The target was a ClpX-type ZB domain-containing protein from Bacillaceae.

Target sequence: MSNISNKYPSEKSKIEKVKRFFMDFKTFSKGRKDITNCELCNREFQENDQTNLAFVKEDSNKLICEECAARVISEGVAETNW

Starting nanobody, numbered sequentially along the chain: DVQLVESGGGLVQPGGSLRLSCAASESISDVFFMAWYRQGPGEQRELVAVIISDGVADYADSVKGRFTISRDNAKNMVYLLMSNLRPEDTAVYYCNRDGEDPWGQGTQVTVSS

Predicted complex (target, then binder):
């Protein structure tokens, strides 16, 4: 059974960089109603959560939670200030 | 690839105002975000303002309350209204789509007495 622990291996190979501290979820959700969960681990965002961006090769940017941002950076993905 | 052309920069006194414009060569209505960045002398490029929809924006702490980002999807334009300008706002300002290549030439803003 590999599917649960598999949630991050493909992100490391596809994620080129991460921007931490994009905006809080309350602010983000005023503009976008279609993204309510972290797009890596599927954890539901809460109003005061900080959101982060993962820049994904050949795909759209992903909105990710603080835990996922910290993890992928610790695994070697570059952090960007833009 | 989209082309981005910034304009509206110039020399202004402290306390003054400027409105920057960004013309995009392709539709911006489906992008994740549009943003303004700036790069001061000897510094790294930094995010100044971001907009993900017509009324949903966020700002760097250093410019909150003074700068306003807006967009006009029909004209493929993004704007940055800068007011109460300070010398530390001196930089080349770039607009950008999604934080990705390509980048435009930028527009110089100089705040000097």
């Amino acid at each position: 059974m590999s599917n649960i622990s598999n949630k991050y291996p493909s992100e490391k190979s596809k994620i080129e960089k991460v921007k931490r501290f994009f905006m809080d979820f309350k602010t983000f959700s005023k503009g976008r109603k279609d993204i309510t969960n972290c797009e890596l681990c599927n954890r539901e965002f809460q109003e005061n959560d900080q959101t982060n961006l993962a820049f994904v090769k050949e795909d759209s940017n992903k909105l990710i939670c603080e835990e996922c941002a910290a993890r992928v950076i610790s695994e070697g993905v570059a952090e960007t200030n833009w | 690839d989209v082309q981005l052309v910034e304009s509206g920069g110039g020399l202004v006194q402290p306390g003054g105002s400027l409105r920057l414009s960004c013309a995009a060569s392709e539709s911006i209505s489906d992008v994740f975000f549009m943003a303004w960045y700036r790069q001061g002398p000897g510094e790294q490029r930094e995010l100044v303002a971001v907009i993900i929809s017509d009324g949903v924006a966020d700002y760097a702490d250093s410019v909150k309350g003074r700068f306003t980002i807006s967009r006009d999807n029909a004209k493929n334009m993004v704007y940055l209204l800068m007011s109460n300008l300070r010398p530390e706002d001196t930089a080349v300002y770039y607009c950008n789509r999604d934080g990705e290549d390509p980048w435009g030439q930028g527009t110089q803003v100089t705040v000097s007495s």

All structures and binding effects described here were computed, and none should be taken as an experimental measurement.

The first design changed F to I at position 32, in CDR1, and underperformed the starting nanobody in silico. The binder's F32 had packed against target F22, F28, L53 and N61, a largely hydrophobic patch. With isoleucine, no reliable binding pose emerged, suggesting that a branched aliphatic chain could not replace the flat ring.

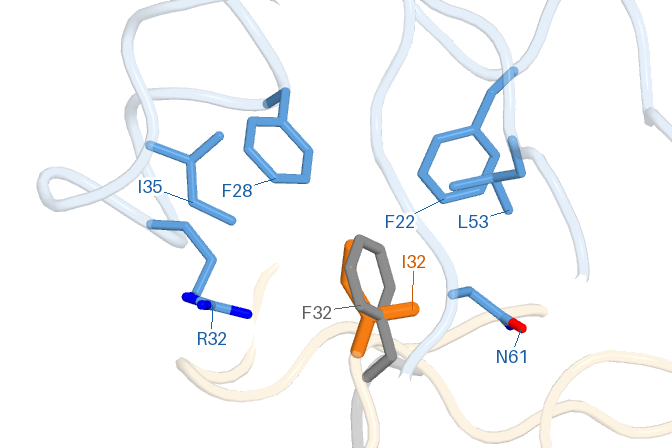
F to I at binder position 32 near target F22, F28, L53 and N61, with the old side chain gray, the new one orange and target residues blue. Dashes in these pictures mark polar contacts in a single prediction; some don't hold up in repeat predictions, and the text doesn't count them.

Mutating F to V at position 32 was predicted to weaken binding. Valine is also hydrophobic but probably too short to span target F22, F28 and L53, and the complex could not be modelled with confidence.

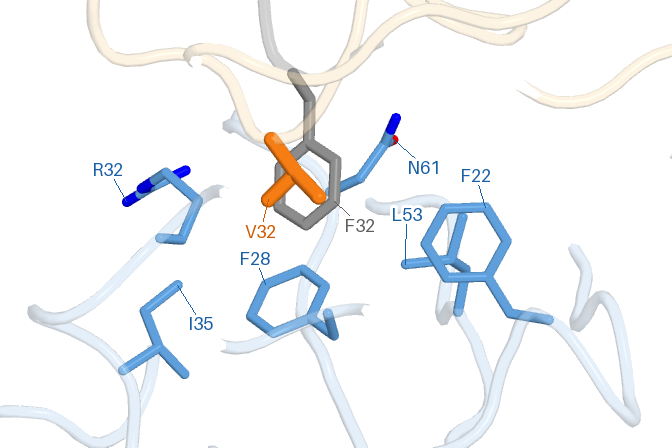
F to V at binder position 32, with target F22, F28, L53 and N61.

Changing S to A at position 53, in CDR2, was predicted to be tolerated, with essentially no change. Serine had only grazed G31 in a target helix, whereas alanine packed against it. That small contact brought no evident benefit, and the starting nanobody remained the current lead.

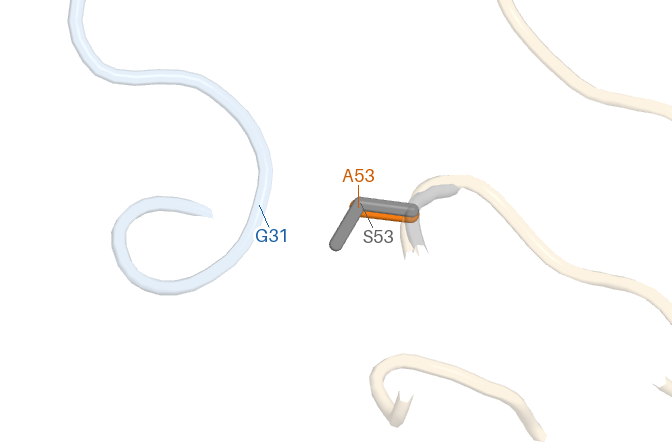
S to A at binder position 53, with target G31.

The mutation F to A at position 32 was predicted to be damaging. A lone methyl group replaced the ring that had lain against target F22, F28, L53 and N61, probably leaving the patch uncovered. The binder's placement became uncertain.

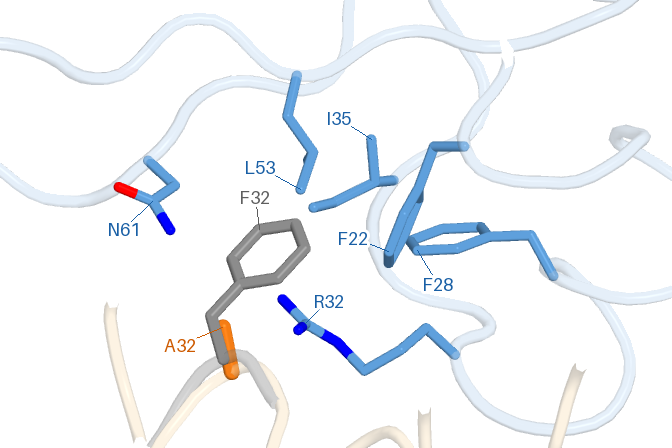
F to A at binder position 32, overlaid on the earlier pose, with target F22, F28, L53 and N61.

With I to T at position 52, in CDR2, the design outperformed the starting nanobody in silico and became the current lead. Isoleucine had packed against target M23, F28 and G31. The pose now shifted, and the smaller, more polar threonine rested on target F22 and W82.

Elsewhere, the backbone of binder D30 gained a hydrogen bond to target R32, binder F32 reached target I35, and binder V50 moved from target F22 to W82. Binder F33 lost touch with target F22, and binder Y37 with target W82. The benefit may have come from this reseating more than from threonine's own contacts.

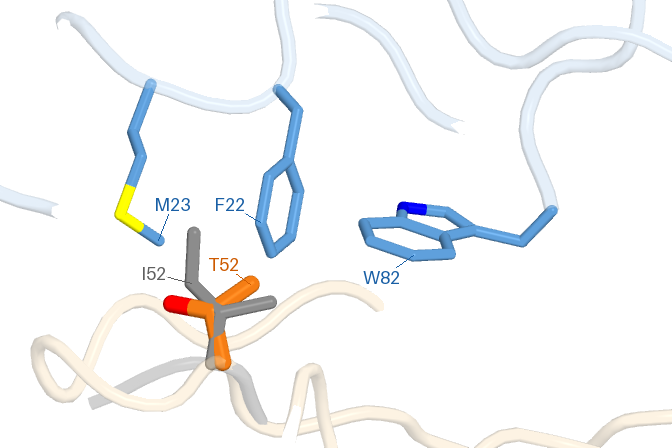
I to T at binder position 52, with the old binder overlaid on the new pose and target F22, M23 and W82 drawn.

Replacing D with A at position 98, in CDR3, was predicted to weaken binding sharply. Binder D98 had hydrogen-bonded through its backbone to N61 in a target loop. Alanine retains those backbone atoms, yet no dependable pose was found, so the acidic side chain may have mattered indirectly, perhaps by shaping CDR3.

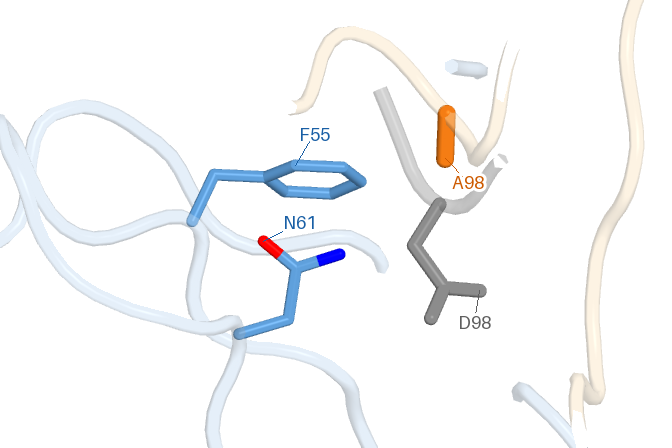
D to A at binder position 98, overlaid on the earlier pose, with target F55 and N61.

A design with D to Y at position 98 underperformed the current lead by a wide margin in silico. The bond to target N61 could no longer be assigned because the pose was unreliable. Tyrosine's hydroxyl can hydrogen-bond, but a bulky neutral ring was apparently no substitute for a carboxylate.

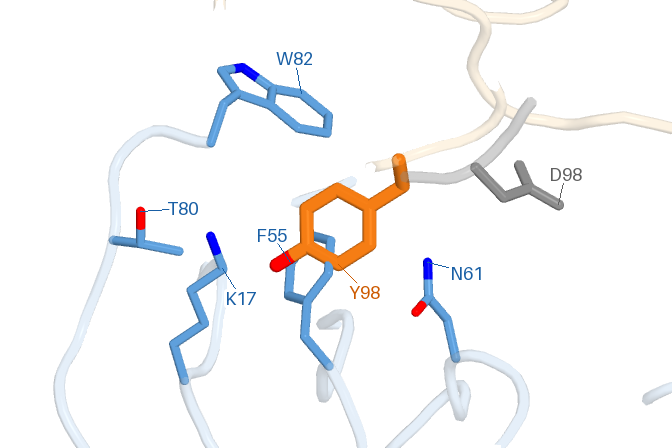
D to Y at binder position 98, overlaid on the earlier pose, with target K17, F55, N61, T80 and W82.

The mutation D to T at position 30, in CDR1, was predicted to be severely damaging. Binder D30 had packed against target R32 and hydrogen-bonded to it through the binder's backbone. Threonine left the docking unresolved, possibly because it removed a negative charge beside the arginine or altered the loop's shape.

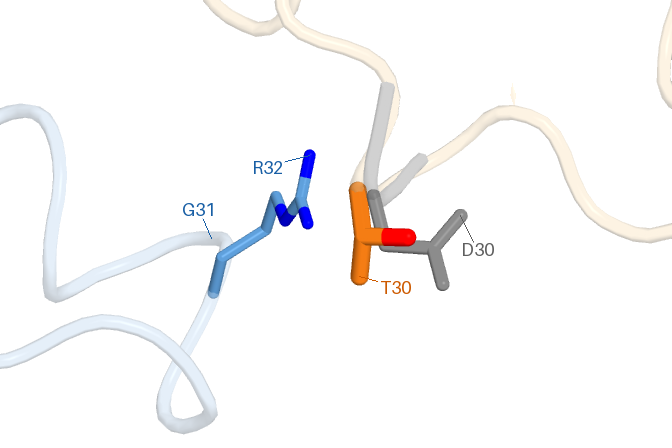
D to T at binder position 30, overlaid on the earlier pose, with target G31 and R32.

Changing F to T at position 32 greatly weakened predicted binding. In the current lead, the ring was surrounded by target F22, F28, R32, I35, L53, N61 and L63. Small and polar, threonine seemed ill suited to this mostly hydrophobic pocket, and no credible pose remained.

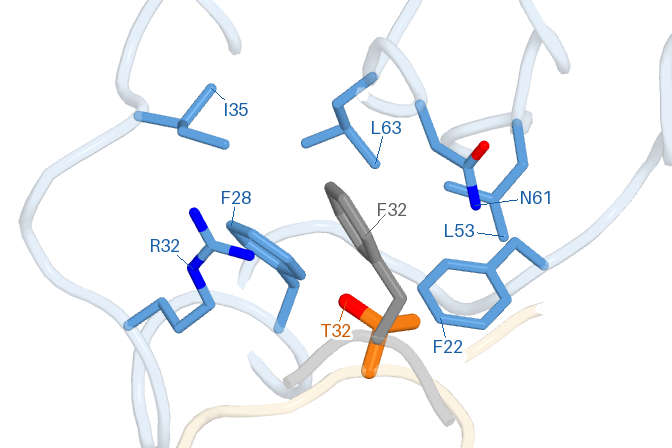
F to T at binder position 32, overlaid on the earlier pose, with target F22, F28, R32, I35, L53, N61 and L63.

The design carrying F to Y at position 33, in CDR1, fell far below the current lead in silico. Binder F33 had packed against target L53, F55 and W82, while the variant could not be placed confidently. Tyrosine adds only a hydroxyl, which may have found neither room nor a polar partner among these hydrophobic residues.

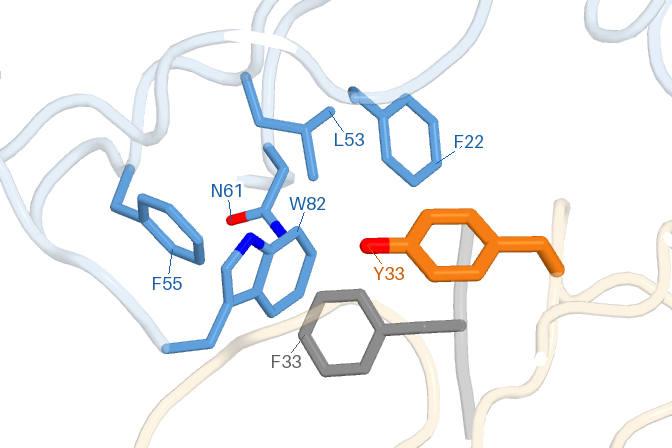
F to Y at binder position 33, with target F22, L53, F55, N61 and W82.

Mutating F to Y at position 32 was predicted to weaken binding. Tyrosine kept all of phenylalanine's packing partners and added a hydrogen bond to target E39, so the contacts did not explain the decline. Burying a hydroxyl may have cost more than the bond returned. The preserved pose did support the idea that this pocket suits an aromatic ring.

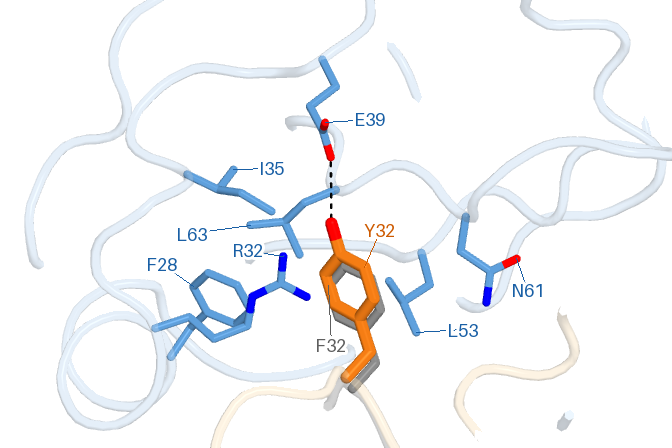
F to Y at binder position 32, with target F28, R32, I35, E39, L53, N61 and L63.

The change from S to L at position 53 was predicted to be highly damaging. In the current lead, serine only brushed target M23, so it had little contact to lose. Leucine nevertheless gave no trustworthy pose, perhaps because its branched end fitted poorly against the target.

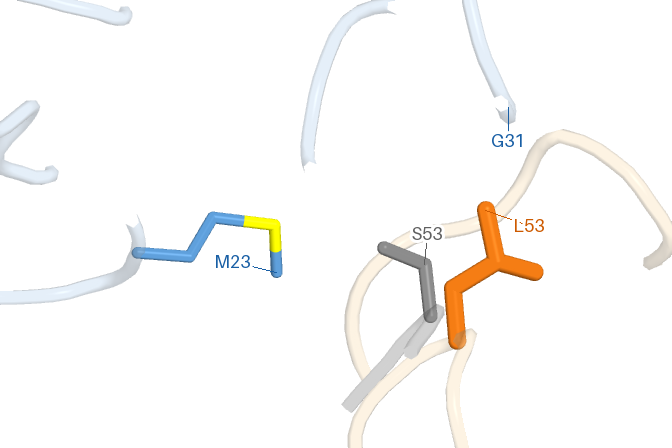
S to L at binder position 53, overlaid on the earlier pose, with target M23 and G31.

With F to L at position 32, the design underperformed badly in silico. The ring's packing against target F22, F28, I35 and their neighbours gave way to an uncertain pose. That even a large aliphatic residue could not stand in suggested that ring shape mattered beyond hydrophobicity.

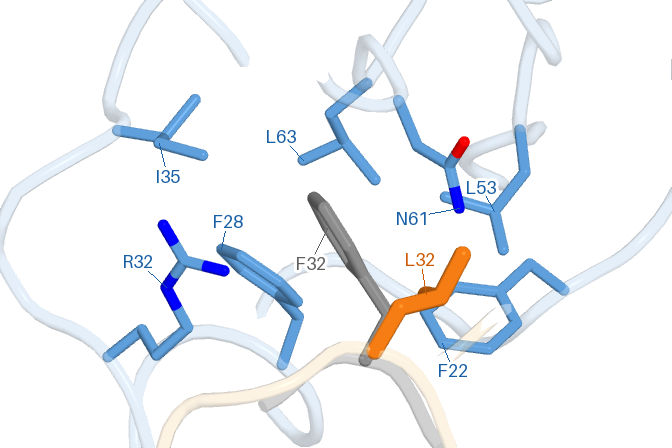
F to L at binder position 32, overlaid on the earlier pose, with target F22, F28, R32, I35, L53, N61 and L63.

Mutating D to L at position 98 caused a large drop in predicted binding. Leucine resembles aspartate in branching but lacks its charge, and the pose with the backbone bond to target N61 was not reliably recovered. Together with alanine and tyrosine, this pointed to a need for the acidic group.

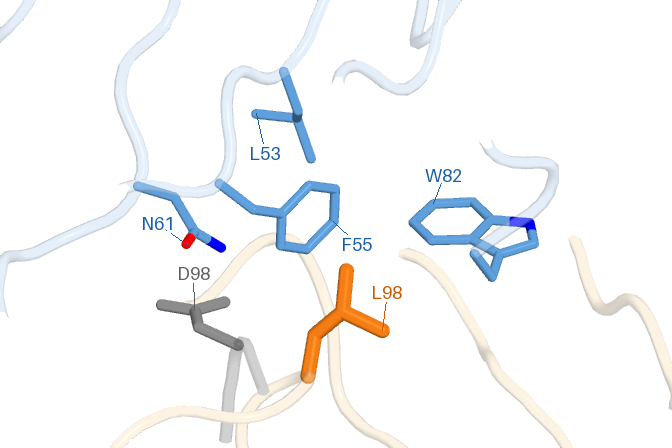
D to L at binder position 98, overlaid on the earlier pose, with target L53, F55, N61 and W82.

The mutation S to M at position 53 was predicted to be advantageous, and it joined T52 in the current lead. Where serine had only skimmed target M23, methionine packed against target M23, F28, G31 and R32. Its long, flexible, unbranched chain could probably follow a surface that leucine fitted poorly and that alanine, tried in the earlier pose, was too short to cover.

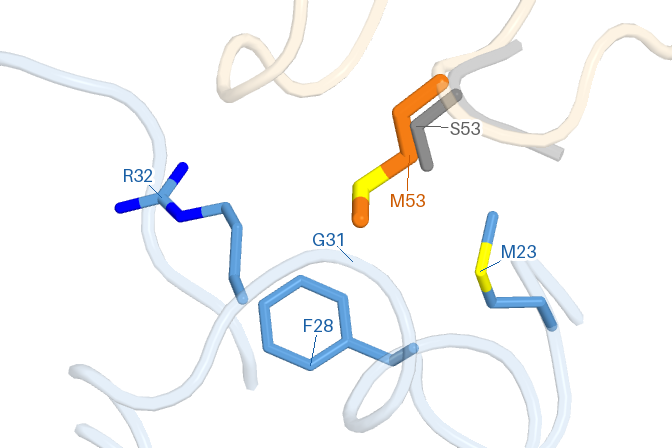
S to M at binder position 53, with target M23, F28, G31 and R32.

A design with D to E at position 54, in CDR2, was predicted to bind far more weakly than the current lead. Both residues packed against target M23 and T27, but binder T52 lost its contact with target F22. The extra methylene may have nudged CDR2 out of place, although the contacts hardly accounted for so large an effect.

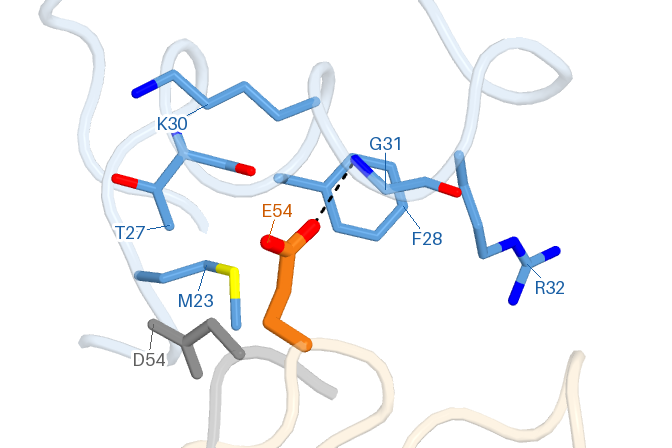
D to E at binder position 54, with target M23, T27, F28, K30, G31 and R32.

Changing D to E at position 98 was predicted to strengthen binding, and the mutation was carried into the current lead. Glutamate kept the backbone hydrogen bond to target N61 and added one from its side chain. Binder E100 also gained a hydrogen bond to target N61, and binder D58 gained one to target W82. Unlike alanine, tyrosine and leucine, glutamate preserved the carboxylate, and its extra length probably brought that group within reach of the asparagine.

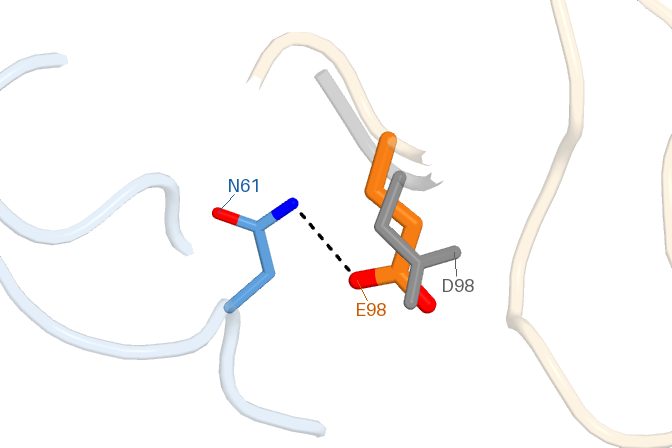
D to E at binder position 98, with target N61.

Reverting T to I at position 52 greatly underperformed the current lead in silico. Threonine had packed against target F22 and W82, but the pose shifted and isoleucine made only glancing contact with target F22, M23, F28 and R32. Binder D54 lost its packing on target M23, binder D58 its packing on target W82, and binder E100 its hydrogen bond to the backbone of target N61. Position 52 again appeared to govern how the whole binder sat.

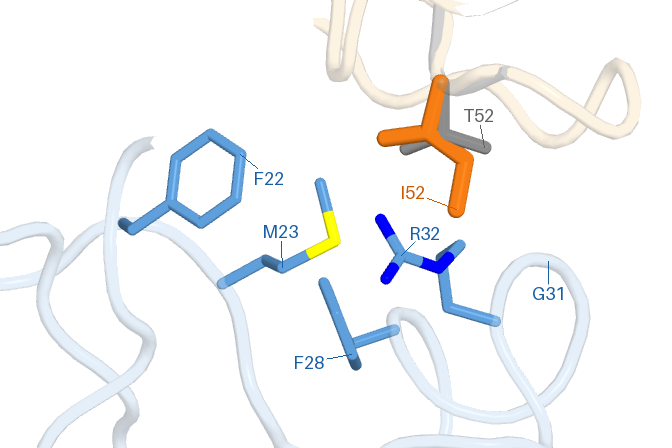
T to I at binder position 52, with the old binder overlaid on the new pose and target F22, M23, F28, G31 and R32 drawn.

The best design overall combined I to T at position 52, S to M at position 53 and D to E at position 98. It far outperformed the starting nanobody in silico, and its interface was predicted with confidence.

Final sequence: DVQLVESGGGLVQPGGSLRLSCAASESISDVFFMAWYRQGPGEQRELVAVITMDGVADYADSVKGRFTISRDNAKNMVYLLMSNLRPEDTAVYYCNREGEDPWGQGTQVTVSS

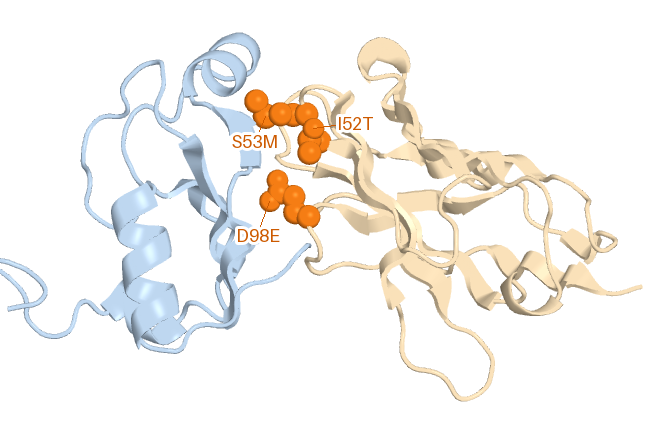
The whole final complex, with the target pale blue, the binder pale orange and the side chains that differ from the start as orange spheres.

For this target, the predictions favored a hydrophobic centre built on two CDR1 phenylalanines. Binder F32 filled the pocket formed by target F22, F28, I35, L53, N61, K62 and L63, while binder F33 covered target L53, F55 and W82. Binder L47, V50 and D58 also lay against target W82, though these positions were never varied. In CDR2, the preferred residues were a small threonine at position 52, against target F22 and W82, and a flexible methionine at position 53, against the helical target residues F28 and G31.

Around this centre, the predictions favored acidic residues: aspartate at binder position 30 beside target R32, aspartate at 54 against target M23 and T27, and glutamate at 98, which joined binder E100 in hydrogen-bonding to target N61. Length appeared to matter as well as charge, since glutamate was predicted to help at 98 and harm at 54. The computed results argued against non-aromatic residues at binder position 32, tyrosine at 32 or 33, threonine at 30, isoleucine at 52, leucine at 53 and uncharged residues at 98.